Client: The target is the PTS sugar transporter subunit IIBC from Schaalia, and the sequence may cover only one domain of it.
Target sequence: MEKEIAQALVDGLGGASNIAEIESCMVRIRVEVHNPLKVNDDALRVGPVIALVRVDEVIQIVAGEASEELAAHMLQLCKAQEENLSSVTAPRHAS
The binder is a nanobody, and both chains are numbered sequentially as shown.
Starting binder sequence: QVQLVESGGGLVQAGGTLKLSCAASGSDVSFMLMAWYRQAPGKQRELVASIDSDGDPDYADSVKGRFTISKDNAENTLYLRMNSLKPEDTAVYYCKARSYEYGGYRNYWGQGTQVTVSS

Modelled complex:
């Protein structure tokens, strides 16, 4: 189930508290993190993920056709924890 | 407006020690996540070490046990103590600060200081 893959991706990115922004673009999930040293690349190589591209605080996860749905699940997981953490601040504009 | 100025770089023999400083102005480092990056000629810039607002450090595997990041909130300065230096540590070292401003996160970079390790 893609929700389980999405949870593994959030955990591999250092948890919801380490995630500042999540976006999807075509075949990629773009994630901005606070501390790139908390990102575990091996933990991110799950399910449909075929590549990772990292530049500074930005992690791009290449997941092909699954990217948009996985990004939506990851965002939902981060919002579920938001009442105690400021892990997702504004990137996809809810309105 | 945050400004970051690195110093302490230079030429050192392999096995030697250097201490880099990053003086910050325009904001209080105690509230920022700060880090050291480095870039060797022809290579992508890489994160070396970071320290959060609580003072908790993290290190790249290539420098663990040799480098120590620290932050002096009273002096508004970030440090990197580099021990057991190797030729592959040769790079321009950049100070970075990340703070929450205007509804988002902003990154600030210094201009860098050169570290050259001779064999």
């Amino acid at each position: 189930m893609e929700k389980e893959i999405a949870q593994a991706l959030v955990d591999g990115l250092g948890g919801a508290s380490n995630i500042a922004e999540i976006e999807s673009c075509m075949v990629r999930i773009r994630v901005e993190v606070h501390n790139p040293l908390k990102v575990n690349d091996d933990a991110l190589r799950v399910g449909p993920v075929i590549a990772l591209v990292r530049v500074d605080e930005v992690i791009q996860i290449v997941a092909g056709e699954a990217s948009e749905e996985l990004a939506a699940h990851m965002l939902q997981l981060c919002k579920a924890q938001e009442e105690n953490l400021s892990s997702v601040t504004a990137p996809r504009h809810a309105s | 407006q945050v400004q970051l100025v690195e110093s302490g770089g230079g030429l050192v023999q392999a096995g030697g020690t250097l201490k880099l400083s990053c003086a910050a102005s325009g904001s209080d480092v105690s509230f920022m996540l700060m880090a050291w990056y480095r870039q060797a000629p022809g290579k992508q810039r890489e994160l070396v070490a970071s320290i959060d607002s609580d003072g908790d450090p993290d290190y790249a595997d290539s420098v663990k046990g040799r480098f120590t990041i620290s932050k002096d909130n009273a002096e508004n300065t970030l440090y990197l103590r580099m021990n057991s230096l190797k030729p592959e540590d040769t790079a321009v070292y950049y100070c970075k600060a990340r703070s929450y401003e205007y509804g988002g996160y902003r990154n600030y970079w210094g201009q860098g200081t050169q570290v050259t390790v001779s064999s």

Consultant: Every structure and every binding effect discussed here is computed; none has been measured in a laboratory.

Client: The first candidate carries L33T and Y59D. In the parent, L33 in CDR1 packs against the target's H34, a loop residue, while Y59 in CDR2 makes only slight contact with the target's L37. What happens?

Consultant: The modelled interaction gets weaker, so the parent stays as it is. Neither new side chain is placed reliably, so no replacement contacts can be read. One possible reason is that threonine is more polar than leucine and suits the packing against H34 less well, but Y59D came along with it and the two effects can't be separated.

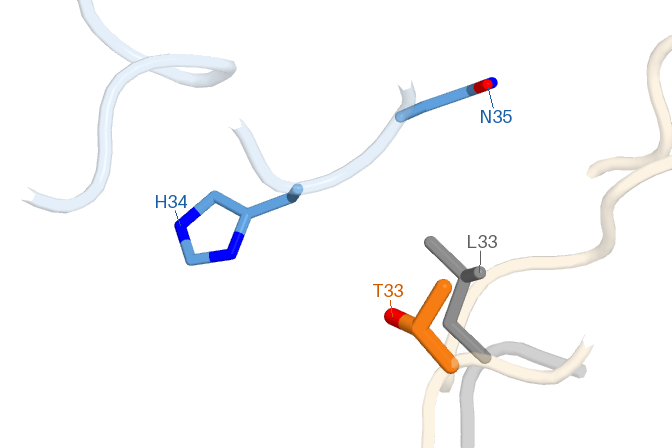
L33T in the binder, with the old side chain in gray, the new one in orange, and target residues H34 and N35 in blue. Throughout, dashed lines are the polar contacts of just the one model drawn; only those that persist from model to model count as bonds in the text.

Client: Next, M34L and Y105H together. M34 in CDR1 has no lasting contact with the target. Y105 in CDR3 packs on A20, in a strand, and on H34. Does histidine do the same job?

Consultant: Apparently not: this candidate's modelled interaction is weaker than the parent's, and the parent is kept. The prediction gives no dependable position for L34 or H105. Histidine's ring is smaller than tyrosine's and may cover less of A20 and H34. That is an inference, and M34L could also have contributed.

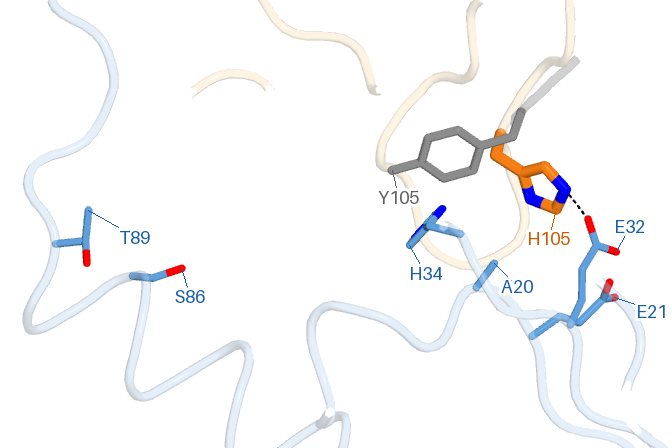
Y105H in the binder, with target residues A20, E32 and H34 among those drawn.

Client: Another candidate changes Y105 again, this time as Y105E with N107L. Y105 still packs on A20 and H34, and N107, also in CDR3, hydrogen-bonds to the target's E57 in a loop. How does the pair do?

Consultant: The modelled interaction gets much weaker, and the parent is unchanged. Where E105 and L107 end up is uncertain. Glutamate brings a negative charge to a surface that already holds the acidic E32 and E57, so repulsion is a plausible cause. Leucine also can't hydrogen-bond through its side chain as asparagine does, and the pair doesn't show which mutation matters more.

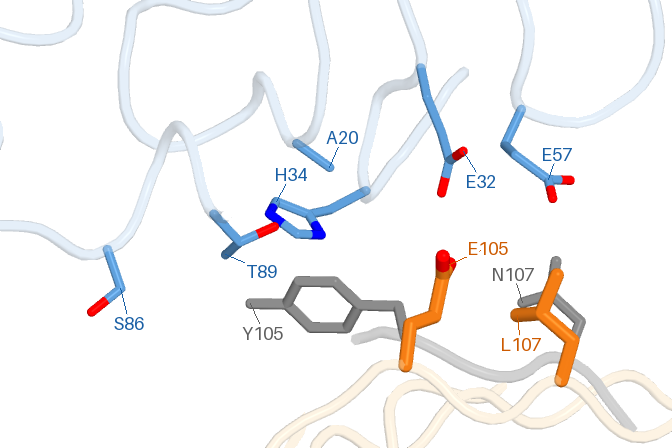
Y105E and N107L laid onto the earlier design's pose, with target residues A20, E32, H34 and E57 among those drawn.

Client: What about Y105V by itself? That removes the ring from the spot against A20 and H34 but keeps a nonpolar side chain.

Consultant: Much weaker again in the model, and this time a single mutation is responsible. The parent carries on. V105 has no trustworthy placement, but valine is far smaller than tyrosine and has no aromatic ring, so it probably can't fill the same space beside A20 and H34.

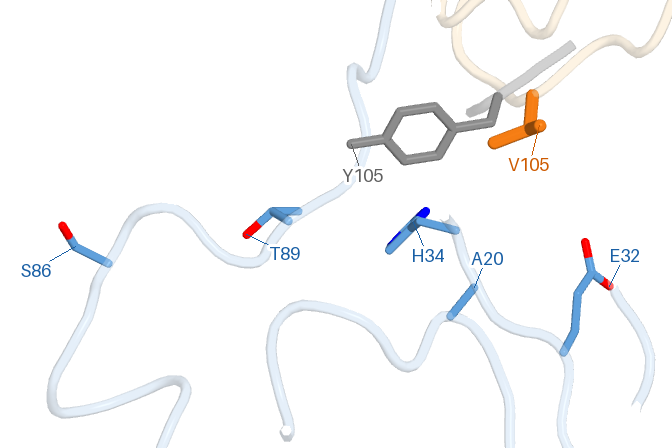
Y105V in the binder, with target residues A20, E32 and H34 among those drawn.

Client: Now R98L, also alone. R98 in CDR3 packs on the target's E32, a strand residue, and forms a salt bridge with it. Could leucine hold that place through packing?

Consultant: The prediction says no. Losing R98 makes the modelled interaction far weaker, and the parent remains in use. L98 isn't positioned with confidence, but leucine has no charge, so it can't form a salt bridge with E32. That loss is the likeliest explanation.

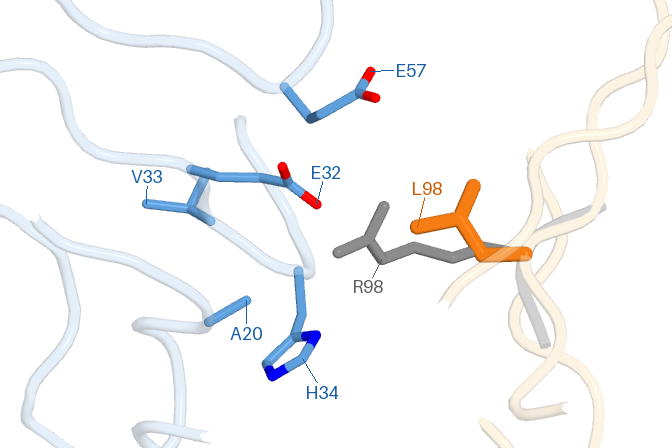
R98L laid onto the earlier design's pose, with target residues E32, V33, H34 and E57 among those drawn.

Client: The next candidate combines D58N and Y59W in CDR2. D58 hydrogen-bonds to the target's N35, packs on L37 and forms a salt bridge with K38. Y59 only grazes L37.

Consultant: Here the modelled interaction drops sharply, and the parent keeps its place. Neither N58 nor W59 has a reliable pose. Asparagine is close to aspartate in size but carries no charge, so the salt bridge with K38 would be gone. That probably matters, though the share due to Y59W is unknown.

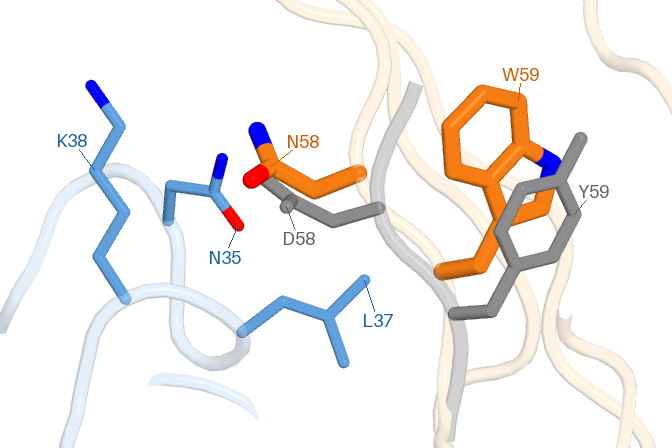
D58N and Y59W in the binder, with target residues N35, L37 and K38.

Client: Then L33N with D58H. That touches two contact points at once: L33 against H34, and D58 with its links to N35, L37 and K38.

Consultant: The result is a much weaker modelled interaction, so neither mutation is adopted. The new side chains can't be placed with confidence. Histidine lacks aspartate's negative charge and so can't pair with K38 in the same way. Asparagine is also more polar than leucine at position 33, and the two changes were never separated.

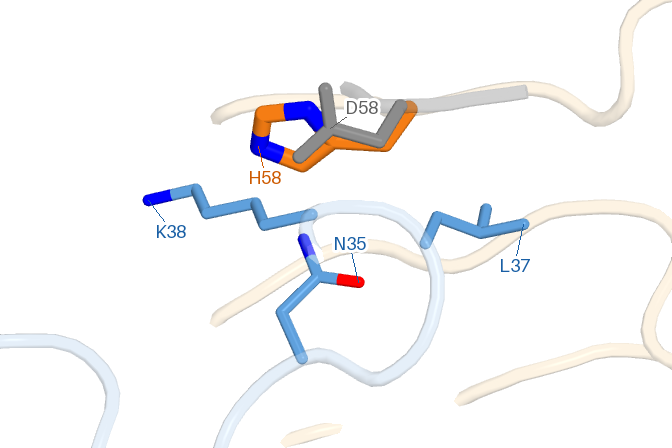
D58H in the binder, with target residues N35, L37 and K38.

Client: S50M changes another CDR2 position, on its own. S50 hydrogen-bonds to the target's N35. What does methionine do there?

Consultant: It makes the modelled interaction stronger, and the design with S50M becomes the new parent. M50 gives up the hydrogen bond but packs on both H34 and N35, and the binder's W109, in the framework, now packs on the target's D56. Methionine's longer, nonpolar side chain likely covers more of this surface than serine can.

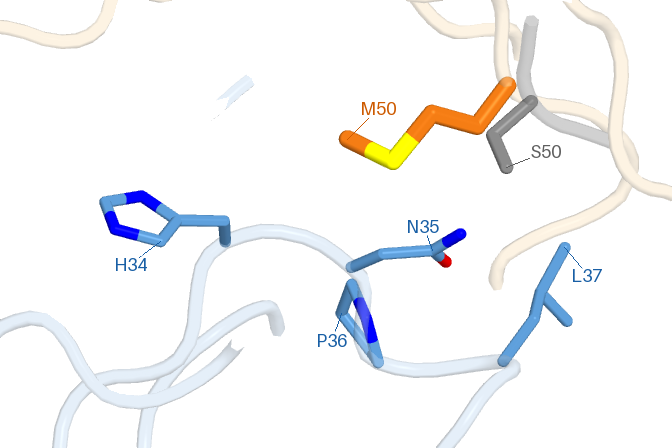
S50M in the binder, with target residues H34, N35, P36 and L37.

Client: Building on that parent, the next candidate has L33V and S53T. L33 packs on H34, and S53 in CDR2 has no steady contact with the target.

Consultant: The modelled interaction becomes stronger again, and both mutations are carried forward. V33 itself touches H34 only lightly, and T53 still makes no lasting contact. The changes appear elsewhere: the binder's Y37 now packs on and hydrogen-bonds to E57, and K96 packs on E57 too. In exchange, M50 no longer packs on H34, and N107 loses its hydrogen bond to E57. The added contacts at E57 may account for the gain, but nothing shows which mutation brings them about.

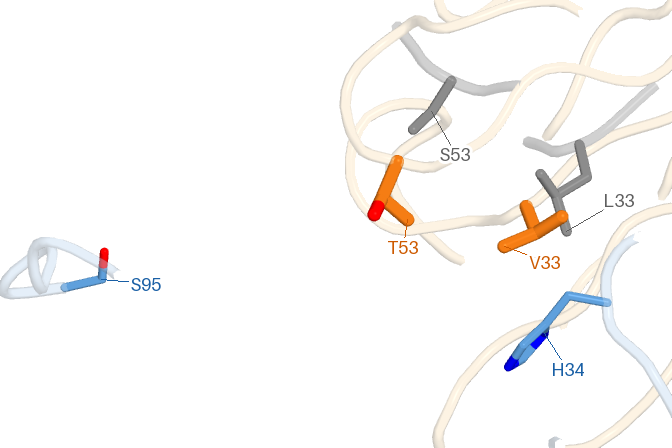
L33V and S53T in the binder, with target residue H34 among those drawn.

Client: K96 in CDR3 now packs on E57 and forms a salt bridge with it. K96R keeps the positive charge. Does that make it a safe swap?

Consultant: Not in this setting: the modelled interaction weakens, and the parent keeps its lysine. R96 has only slight contact with E57. Y37 loses both its packing and its hydrogen bond there, and R98 loses a hydrogen bond to the backbone of V33, while N107 regains one to E57. Since the charge is unchanged, arginine's bulkier end group may be disturbing its neighbours.

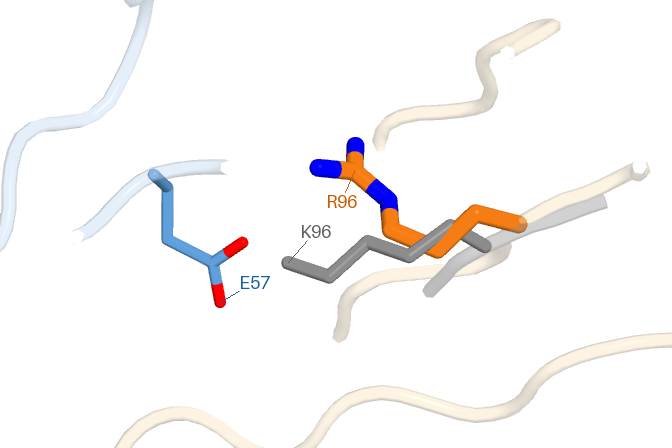
K96R in the binder, with target residue E57.

Client: D58E also keeps its charge, and it comes with Y105T. In the current parent, D58 hydrogen-bonds to N35 and packs on L37, and Y105 packs on A20 and H34.

Consultant: This candidate falls well behind, with a much weaker modelled interaction, and the parent is retained. Neither E58 nor T105 has a dependable pose. Threonine lacks tyrosine's ring, which may leave A20 and H34 poorly covered. Glutamate's extra length could also be a problem, but this pairing can't tell the two apart.

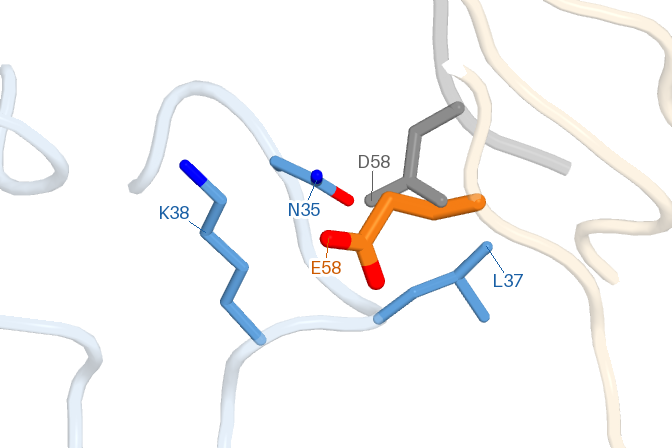
D58E in the binder, with target residues N35, L37 and K38.

Client: Now D58F with N107S. D58 has the same contacts with N35 and L37, and N107 hydrogen-bonds to E32 in the current parent.

Consultant: Again the modelled interaction is much weaker, and the parent doesn't change. The positions of F58 and S107 are unclear. Phenylalanine can pack, but its side chain can't hydrogen-bond to N35 as aspartate does, which is a likely part of the loss. What N107S adds is not known.

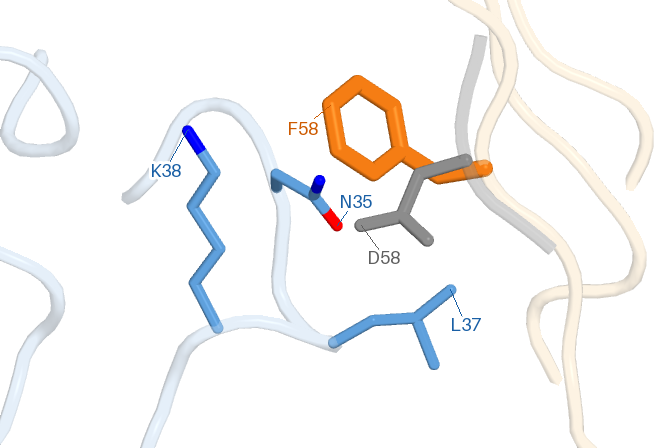
D58F in the binder, with target residues N35, L37 and K38.

Client: The next pair is Y59F and R98Y. Y59 still only brushes L37. R98 is much busier: it packs on E32 and H34, forms salt bridges with E32 and E57, and hydrogen-bonds to H34 and to the backbone of V33.

Consultant: The modelled interaction gets far weaker, and both mutations are dropped. No confident placement emerges for F59 or Y98. Tyrosine is uncharged here and can't form salt bridges with E32 and E57, which probably outweighs anything its ring offers. Y59F was present too, so its share remains open.

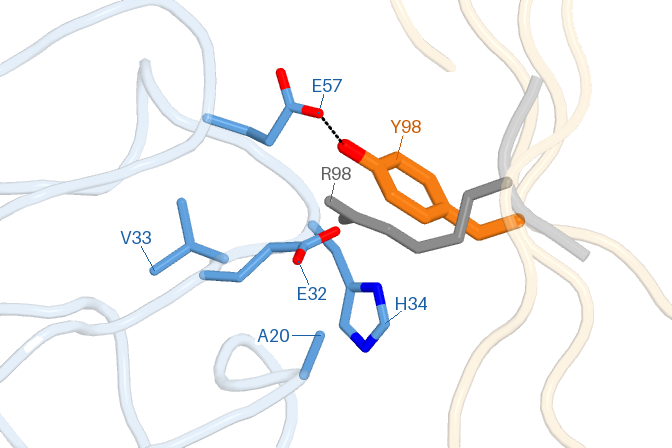
R98Y in the binder, with target residues A20, E32, V33, H34 and E57.

Client: What if M50 goes back to serine while D58 becomes tyrosine? That is M50S with D58Y. M50 packs on N35, and D58 hydrogen-bonds to N35 and packs on L37.

Consultant: The pair leaves the modelled interaction much weaker, so the parent stands. This time the new contacts are visible. S50 hydrogen-bonds to N35, Y58 packs on L37 and K38, and the binder's D52 gains a hydrogen bond to N35 and a salt bridge with K38. Meanwhile Y37 loses its contacts with D56 and E57. The bulky tyrosine may shift the binder away from that acidic loop, but M50S could be involved as well.

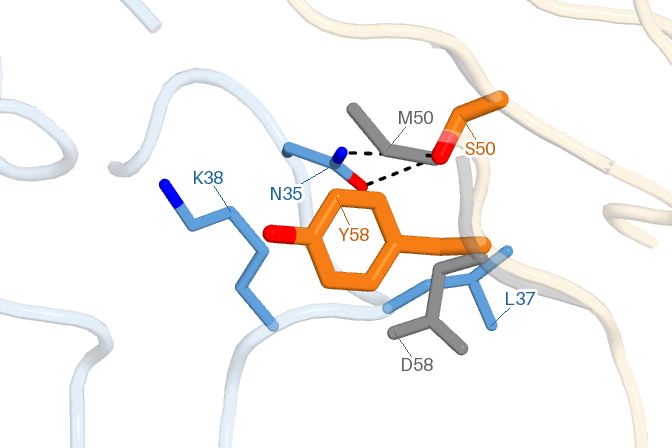
D58Y and M50S, with the old binder laid onto the new pose and target residues N35, L37 and K38.

Client: Then D58Y alone, keeping M50, should show what that mutation does without the other.

Consultant: It does: on its own, D58Y makes the modelled interaction much weaker, and the parent keeps D58. There is no reliable pose for Y58 this time. Tyrosine is much larger than aspartate and has no negative charge, so it is probably a poor fit beside N35 and L37. How much M50S added to the previous loss is still unclear.

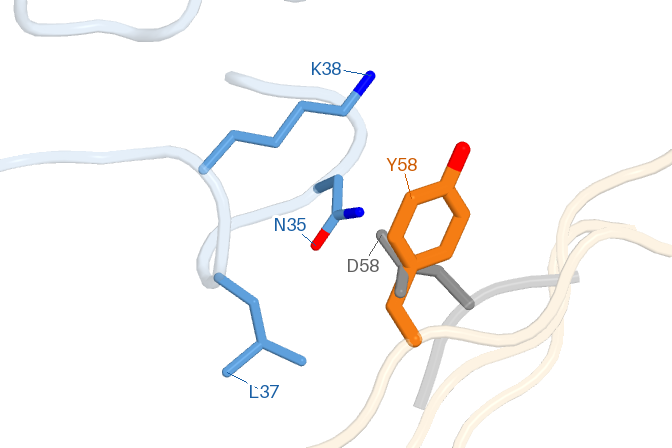
D58Y in the binder, with target residues N35, L37 and K38.

Client: Y59D returns, now with K96Y. Y59 lightly touches L37, and K96 packs on E57 and forms a salt bridge with it.

Consultant: The modelled interaction is weaker, and the parent is left alone. D59 touches L37 as lightly as before. Y96 still packs on E57 but, having no charge, can't keep the salt bridge, which is a reasonable explanation. Around it, N107 gains a hydrogen bond to E57, Y37 loses its contacts with E57, and R98 no longer packs on E32.

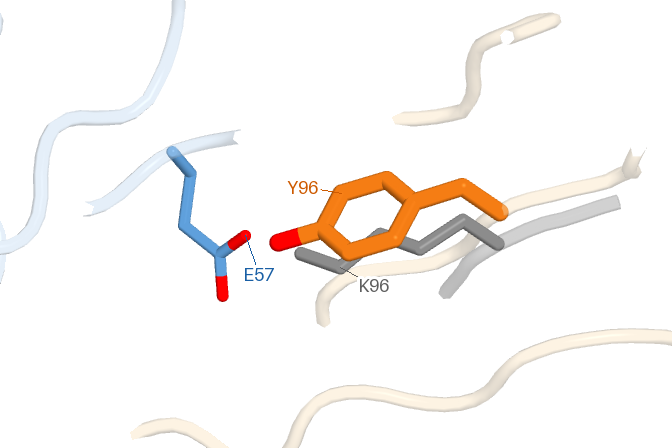
K96Y in the binder, with target residue E57.

Client: K96R is tried once more, this time with N107G. K96 packs on E57 and pairs with it, and N107 hydrogen-bonds to E32. Glycine would give that bond up.

Consultant: Even so, the modelled interaction gets much stronger, and both mutations enter the parent. R96 forms a salt bridge with E57, and G107 touches nothing steadily. R98 gains packing on E57 and a hydrogen bond to the backbone of H34, though it loses its packing on E32 and its hydrogen bond to H34's side chain. Y105 now packs on E32 as well, while Y37 stops packing on E57. K96R alone was weaker, so the benefit depends on N107G being present. Perhaps glycine's lack of a side chain gives the arginine room. N107G was never tried alone.

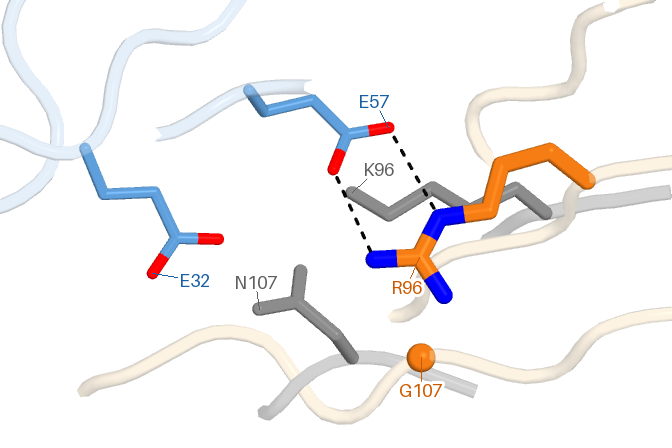
K96R and N107G in the binder, with target residues E32 and E57.

Client: Which design is the best overall?

Consultant: This last one. It carries L33V, S50M, S53T, K96R and N107G, and its modelled interaction is much stronger than the starting design's.
Final binder sequence: QVQLVESGGGLVQAGGTLKLSCAASGSDVSFMVMAWYRQAPGKQRELVAMIDTDGDPDYADSVKGRFTISKDNAENTLYLRMNSLKPEDTAVYYCRARSYEYGGYRGYWGQGTQVTVSS

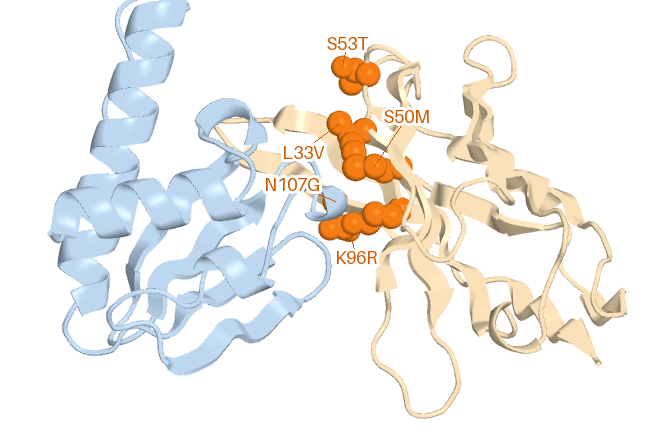
The whole final complex, with the target in pale blue, the binder in pale orange, and the side chains that differ from the start as orange spheres.

Client: So what does this target want from a binder?

Consultant: The predictions favor positive charge facing the target's acidic E32, D56 and E57. R98 is central: leucine alone is much weaker there, and so is tyrosine, though Y59F came with it. Position 96 also favors a positive side chain, but charge isn't sufficient, since arginine helps only alongside G107. R45 forms a salt bridge with D56 and was never varied.

Position 105 favors tyrosine, which covers A20, E32 and H34 in the final model. Valine alone is much weaker, and histidine, glutamate and threonine all appear in weaker candidates, each with a second mutation.

Position 58 favors aspartate, which hydrogen-bonds to N35 and packs on L37. Tyrosine alone is much weaker, and every other replacement tried there, even glutamate, belongs to a much weaker pair.

At position 50, a longer nonpolar side chain such as methionine is favored over serine, packing on N35. Valine at 33 is acceptable alongside T53, but its own contribution is unknown. L47 packs on P36 and L37, while Y37 and W109 reach the D56 and E57 loop; none of these three was tested, so keeping them is the cautious choice.

What to avoid, then, is removing the charge at 98, shrinking the ring at 105, or replacing the aspartate at 58. It is also unwise to judge position 96 without considering what sits at 107.